The target was the Ig-like V-type domain of human SLAM family member 5.

Target sequence: IFTVNGILGESVTFPVNIQEPRQVKIIAWTSKTSVAYVTPGDSETAPVVTVTHRNYYERIHALGPNYNLVISDLRMEDAGDYKADINTQADPYTTTKRYNLQIY

Starting nanobody, numbered sequentially along the chain: EVQLLESGGGLVQPGGSLRLSCAASGFISSTYPMYWVRQAPGKGPEWVSTIVGRRGDTYYADSVKGRFTISRDNSKNTLYLQMNSLRAEDTAVYYCAKDEYINGTWSGFYRGQGTLVTVSS

This is the structural model for those sequences.
Amino acid sequence: IFTVNGILGESVTFPVNIQEPRQVKIIAWTSKTSVAYVTPGDSETAPVVTVTHRNYYERIHALGPNYNLVISDLRMEDAGDYKADINTQADPYTTTKRYNLQIY
Amino acid sequence: EVQLLESGGGLVQPGGSLRLSCAASGFISSTYPMYWVRQAPGKGPEWVSTIVGRRGDTYYADSVKGRFTISRDNSKNTLYLQMNSLRAEDTAVYYCAKDEYINGTWSGFYRGQGTLVTVSS
């Protein structure tokens, strides 16, 4: 589990640090609720982020080729455990990364 | 109607500086993630920098960290990229970009026509 520390009203980054972005099929993000699916964009820029719960609308972003997740405009209710289930095209198994977000 | 208009490109010597501008209209740019991407001749697009959130938190590709600064002027609805210590490998067409936020999804991708930056001695 990786501890992530955020400040109320600011943004925080969850490091995923994908090494082979062309291999990513989908990353599913969950916490107490569903959070988002992240899928490859065109080969250009930011991954496509589909936010799956209204608590996170407009506040979930994914960065460039490393697929790091950003939650912007942090709220106290965002605190807690997060899970990223990473699915790649070549790997039949899901890789899971886990985080605990603490907000001050 | 969403529009993005890039400007400020040109020819510059290695080590030089340029500031790119992106005038946004049809939306309030401070309420969306905004980014710079570039495309060098013969290469695919490369993410350069992102600014997000009401406080304007910034993120950069490793290749430009410490040399480039993304910023915005909310009174002019304009995004900037300050480029310092330019290198030949920074030669590219630079685009500012915005995603469309529909139904909880960052889908759709708007960019302008781009502005060419050439770094050559």

All structures and binding effects described here were predicted by computation, and none was measured experimentally.

Candidate 1 carried the binder mutations R54E, R55Y and Y101N, and scored far below the starting design, which served as the baseline. In CDR2, R54 had made a backbone hydrogen bond to target D73, while R55 had bonded to the backbone of target G9 and rested against target E10. In CDR3, Y101 had lain against target Y57 and E58, hydrogen-bonding to the latter's backbone. The mutant could not be placed reliably. Losing positive charge beside acidic residues and losing the aromatic ring were both plausible costs.

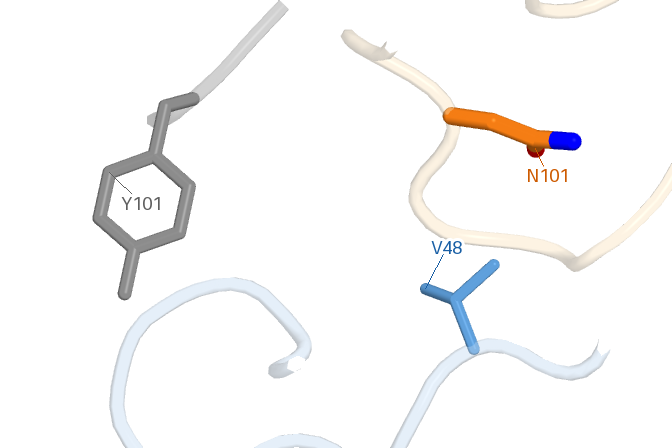
Y101N near target V48, with the old binder laid onto the new pose, the old side chain in gray, the new in orange and the target in blue. Here and below, any dashes link polar atoms that lie close in one sampled model; a bond that most other predictions lack is treated as absent in the text.

Candidate 2 combined R54K, T105G and F109D, and scored level with the baseline, which was retained. K54 preserved the contacts with target D73. In CDR3, G105 gave up threonine's packing against target T50, and position 109 only grazed the target with either side chain. Binder G104 and W106 gained hydrogen bonds to the backbone of target E58, perhaps offsetting contacts lost by binder R55 and Y101.

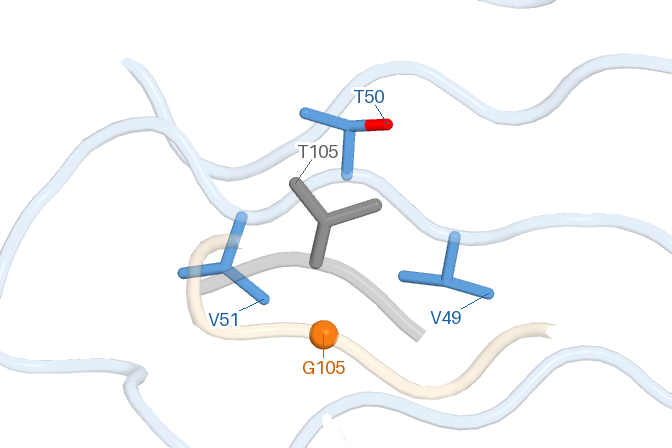
T105G beside target V49, T50 and V51.

With D57F, Y101H and F109Y, candidate 3 was a much poorer predicted binder than the baseline. D57 in CDR2 had hydrogen-bonded to both the side chain and backbone of target S11, which a phenyl ring cannot do, and histidine offered less reach than Y101 toward target E58. No dependable pose emerged to test either explanation.

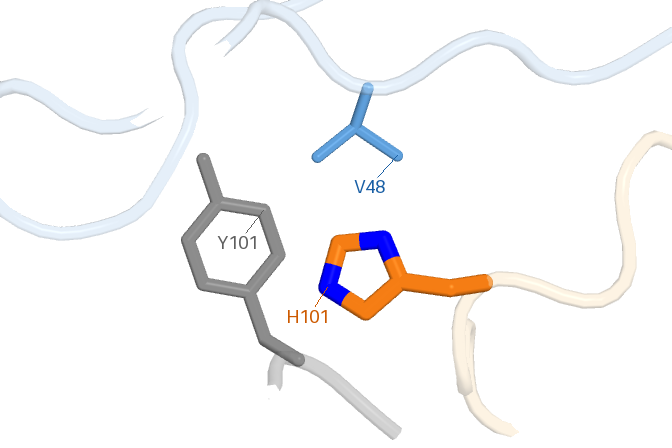
Y101H near target V48, with the old binder superimposed on the new pose.

Candidate 4, made of P33L, R55K and W106Y, scored below the baseline. P33 in CDR1 had only brushed target H61. W106 in CDR3 had paired its backbone with target V49, bonded to the backbone of target I60, and nestled among target V49, E58 and H61. K55 kept the positive charge but not arginine's hydrogen-bonding geometry. The new pose was uncertain, and no single mutation could be blamed.

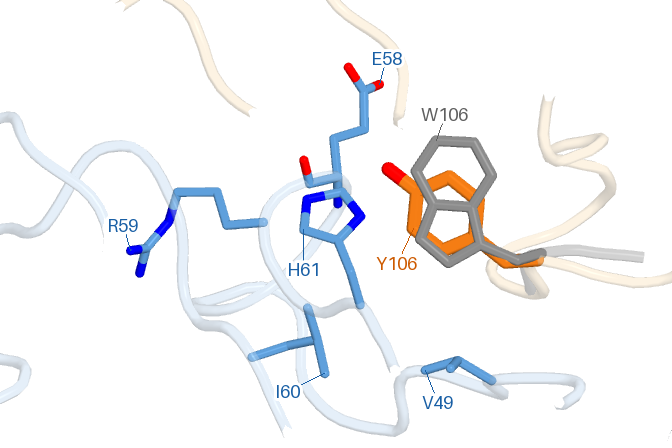
W106Y among target V49, E58, R59, I60 and H61.

Y35W, V52L and Y101E put candidate 5 far below the baseline. Y35 in CDR1 had contacted target A46, and V52 in CDR2 had contacted target H61. Larger side chains may have crowded these sites, and E101 would have brought a negative charge near target E58. Without a reliable pose, both ideas remained conjecture.

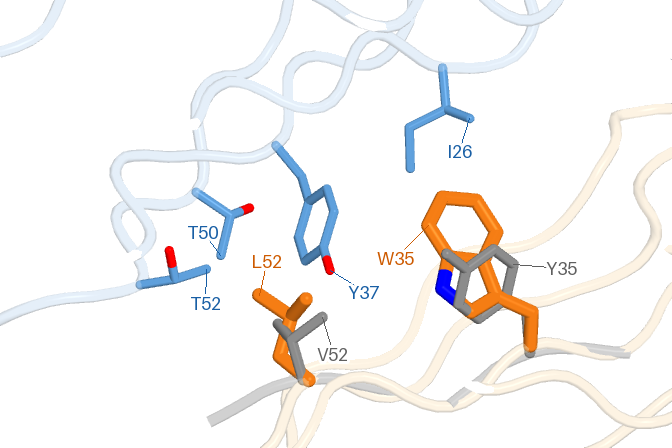
V52L and Y35W with target I26, Y37, T50 and T52, the old binder overlaid on the new pose.

Candidate 6 carried R54K alone, and its predicted binding was essentially unchanged. Lysine made only glancing contact with target D73, and the backbone hydrogen bond there disappeared, as did the bond from binder R55 to target G9. Those bonds therefore seemed to contribute little. The starting design remained the baseline.

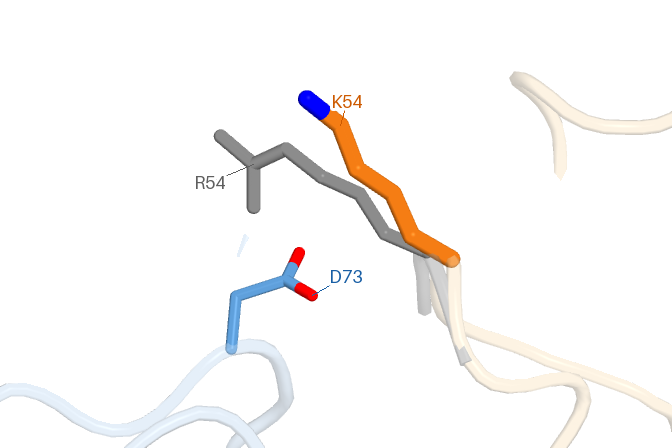
R54K next to target D73.

Candidate 7 introduced T31S and Y32S in CDR1 and G108L in CDR3, and was a better predicted binder than the baseline. None of these positions touched the target consistently before or after, so contacts did not explain the gain. Replacing a flexible glycine might have steadied CDR3, but that mutation was not isolated. All three were carried into the new baseline.

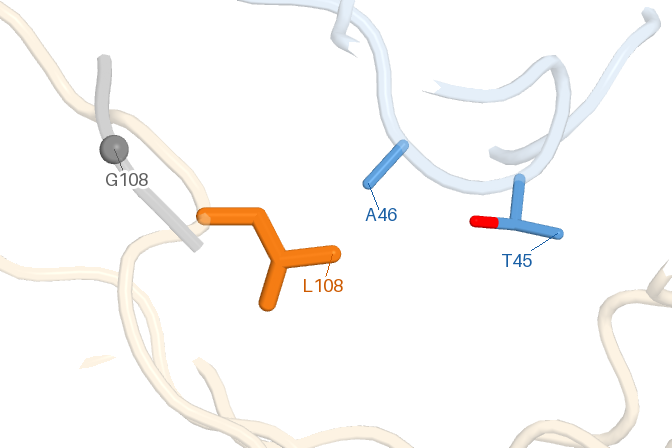
G108L near target T45 and A46, with the old binder laid onto the new pose.

Adding V52I and G56S in CDR2 gave candidate 8, which scored above that baseline and replaced it. I52 lay against target H61 as valine had, and its extra carbon may have filled the space more closely while preserving the beta branch. Position 56 had no lasting target contact either way, though serine could have affected the loop's shape. The gain came despite the loss of hydrogen bonds from binder R54 to target D73 and from binder D57 to the backbone of target S11.

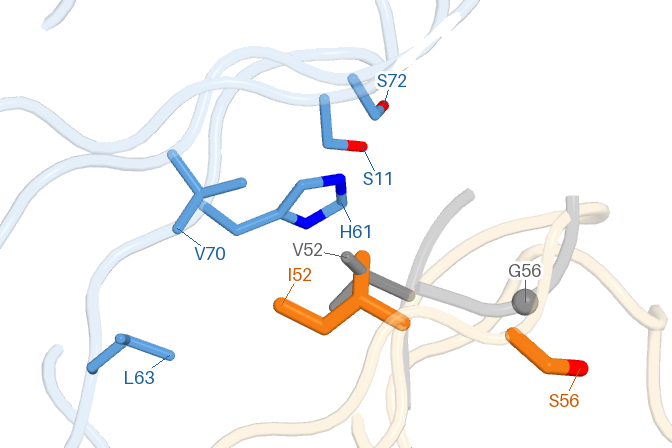
V52I and G56S with target S11, H61, L63, V70 and S72.

Candidate 9, with S31T, D99Y and Y101L, was a poorer predicted binder and was set aside. In CDR3, D99 had only skimmed target A46, whereas Y99 bonded to its backbone and pressed against both it and target V48. L101 still touched target E58 but lacked the hydroxyl for a hydrogen bond, and T31 lost a faint contact with that same residue. Binder T105 and W106 also lost interactions. The new contacts at position 99 apparently did not make up for a disturbance of the rest of CDR3.

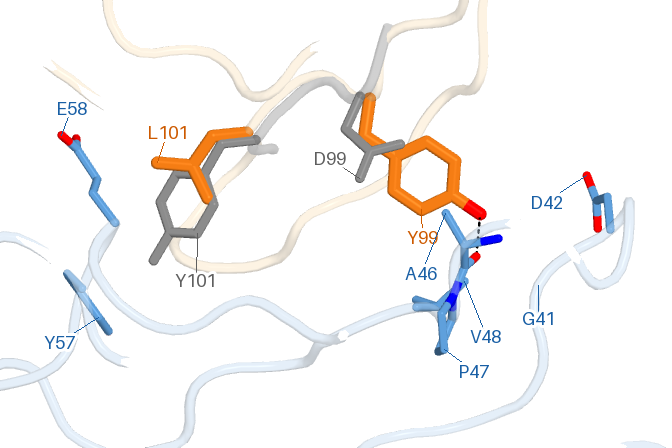
D99Y and Y101L with target A46, P47, V48, Y57 and E58.

Candidate 10 made two reversions, I52V and L108G, and scored far below the baseline. V52 still met target H61, position 108 had no persistent contact in either form, and binder S107 lost its packing against target V48. The two hydrogen bonds lost in candidate 8 returned without rescuing the design. The contacts hardly accounted for so large a drop, but it implied that I52, L108 or both mattered, and both were kept.

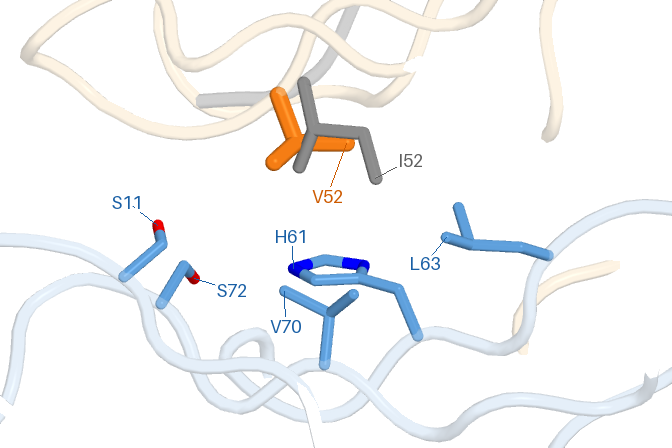
I52V with target S11, H61, L63, V70 and S72.

The single mutation D99S made candidate 11 a better predicted binder and the new baseline. Aspartate had been marginally in touch with target A46. Serine made no stable target contact, but binder L108 now settled against target A46, while binder S107 eased away from target V48. A small neutral residue may have avoided the cost of holding a charge beside a nonpolar surface and allowed the leucine to approach.

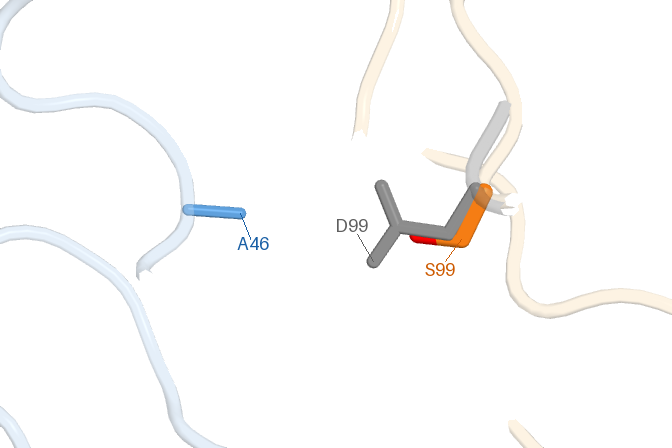
D99S near target A46.

Candidate 12 carried W106S and scored about even with the baseline, so it was not adopted. The ring's packing against target V49, E58 and H61 vanished, along with the bond to target I60. Serine nevertheless kept the backbone pairing with target V49 and added a side-chain hydrogen bond to that backbone, while binder Y101 picked up target V51. Main-chain pairing thus appeared more important here than a large side chain, although compensating contacts may have helped.

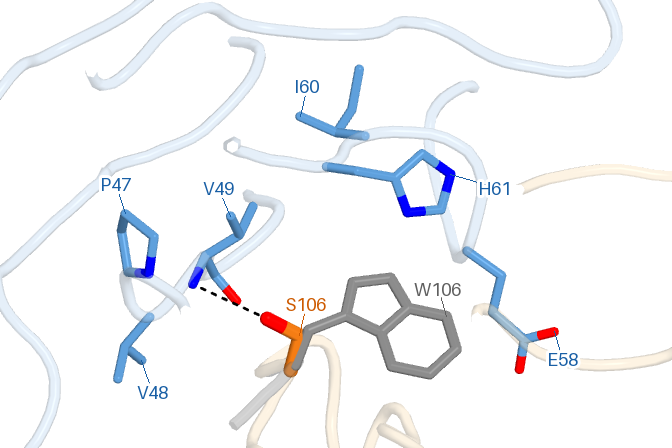
W106S with target P47, V48, V49, E58, I60 and H61.

Y101V, T105H and S107I together made candidate 13 a far poorer predicted binder than the baseline. Y101 had hydrogen-bonded to the backbone of target E58, T105 had bonded to target T50, and S107 had lightly touched target V48. The mutant had no trustworthy pose. Valine could not supply tyrosine's hydrogen bond, and the added bulk at 105 and 107 may have kept CDR3 from lying along the target strand.

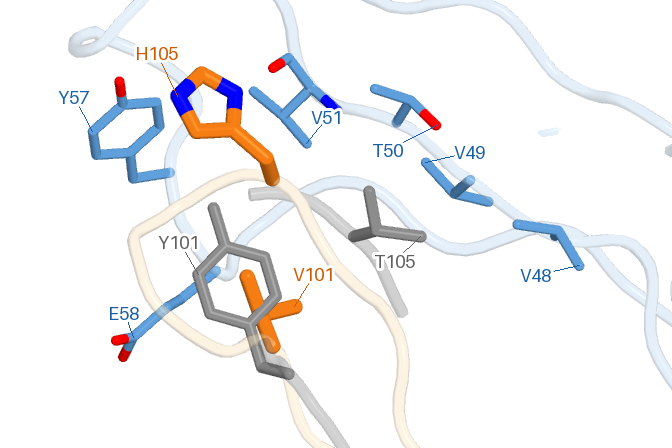
T105H and Y101V with target V48, V49, T50, V51, Y57 and E58.

Candidate 14, bearing G104L, scored neither clearly above nor below the baseline. Leucine retained glycine's backbone pairing with target V51 and added packing against target Y57, while binder W106 lost its bond to target I60. The position evidently had room for a side chain, but leucine brought no net benefit and was not carried forward.

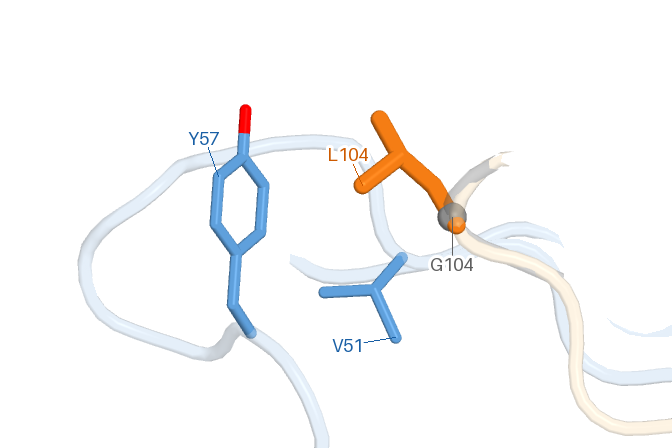
G104L beside target V51 and Y57.

The best design overall was candidate 11, carrying T31S, Y32S, V52I, G56S, D99S and G108L. It scored far above the starting nanobody, and its interface was predicted with moderate confidence.

Final sequence: EVQLLESGGGLVQPGGSLRLSCAASGFISSSSPMYWVRQAPGKGPEWVSTIIGRRSDTYYADSVKGRFTISRDNSKNTLYLQMNSLRAEDTAVYYCAKSEYINGTWSLFYRGQGTLVTVSS

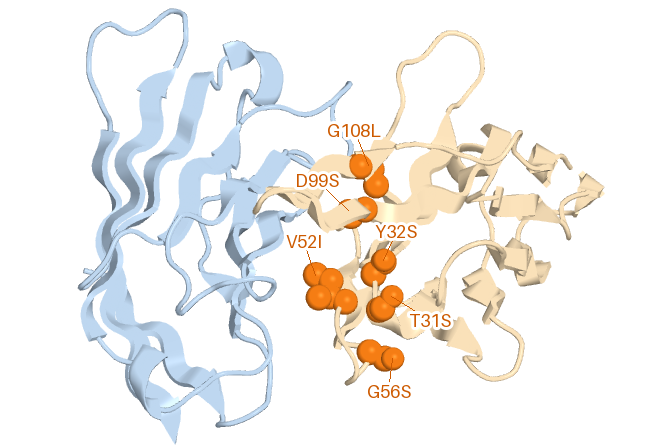
The final complex, with the target in pale blue, the binder in pale orange and side chains differing from the start as orange spheres.

Against this target, the predictions favored a CDR3 whose backbone paired with target V51 and V49 through binder positions 104 and 106, where leucine and serine, respectively, were tolerated. They also favored keeping binder Y101 against target E58. Every candidate that replaced it scored lower, although each carried other mutations too. Small, neutral serine was preferred to aspartate at 99. Hydrophobic I52 against target H61 and L108 against target A46 were favored as a pair, their separate shares unresolved.

The rest of the modelled interface used the binder's aromatic Y35, W47 and Y59, with V37, P45 and T50, to cover the target around T45, A46, L63 and V70. Binder R55 formed a salt bridge with target E10, and binder D57 hydrogen-bonded to target S11, though none of these residues was mutated alone. The predictions argued against combinations that removed Y101 while stripping CDR2 of those polar groups or adding bulk along CDR3, and against assuming that extra contacts alone would improve a design.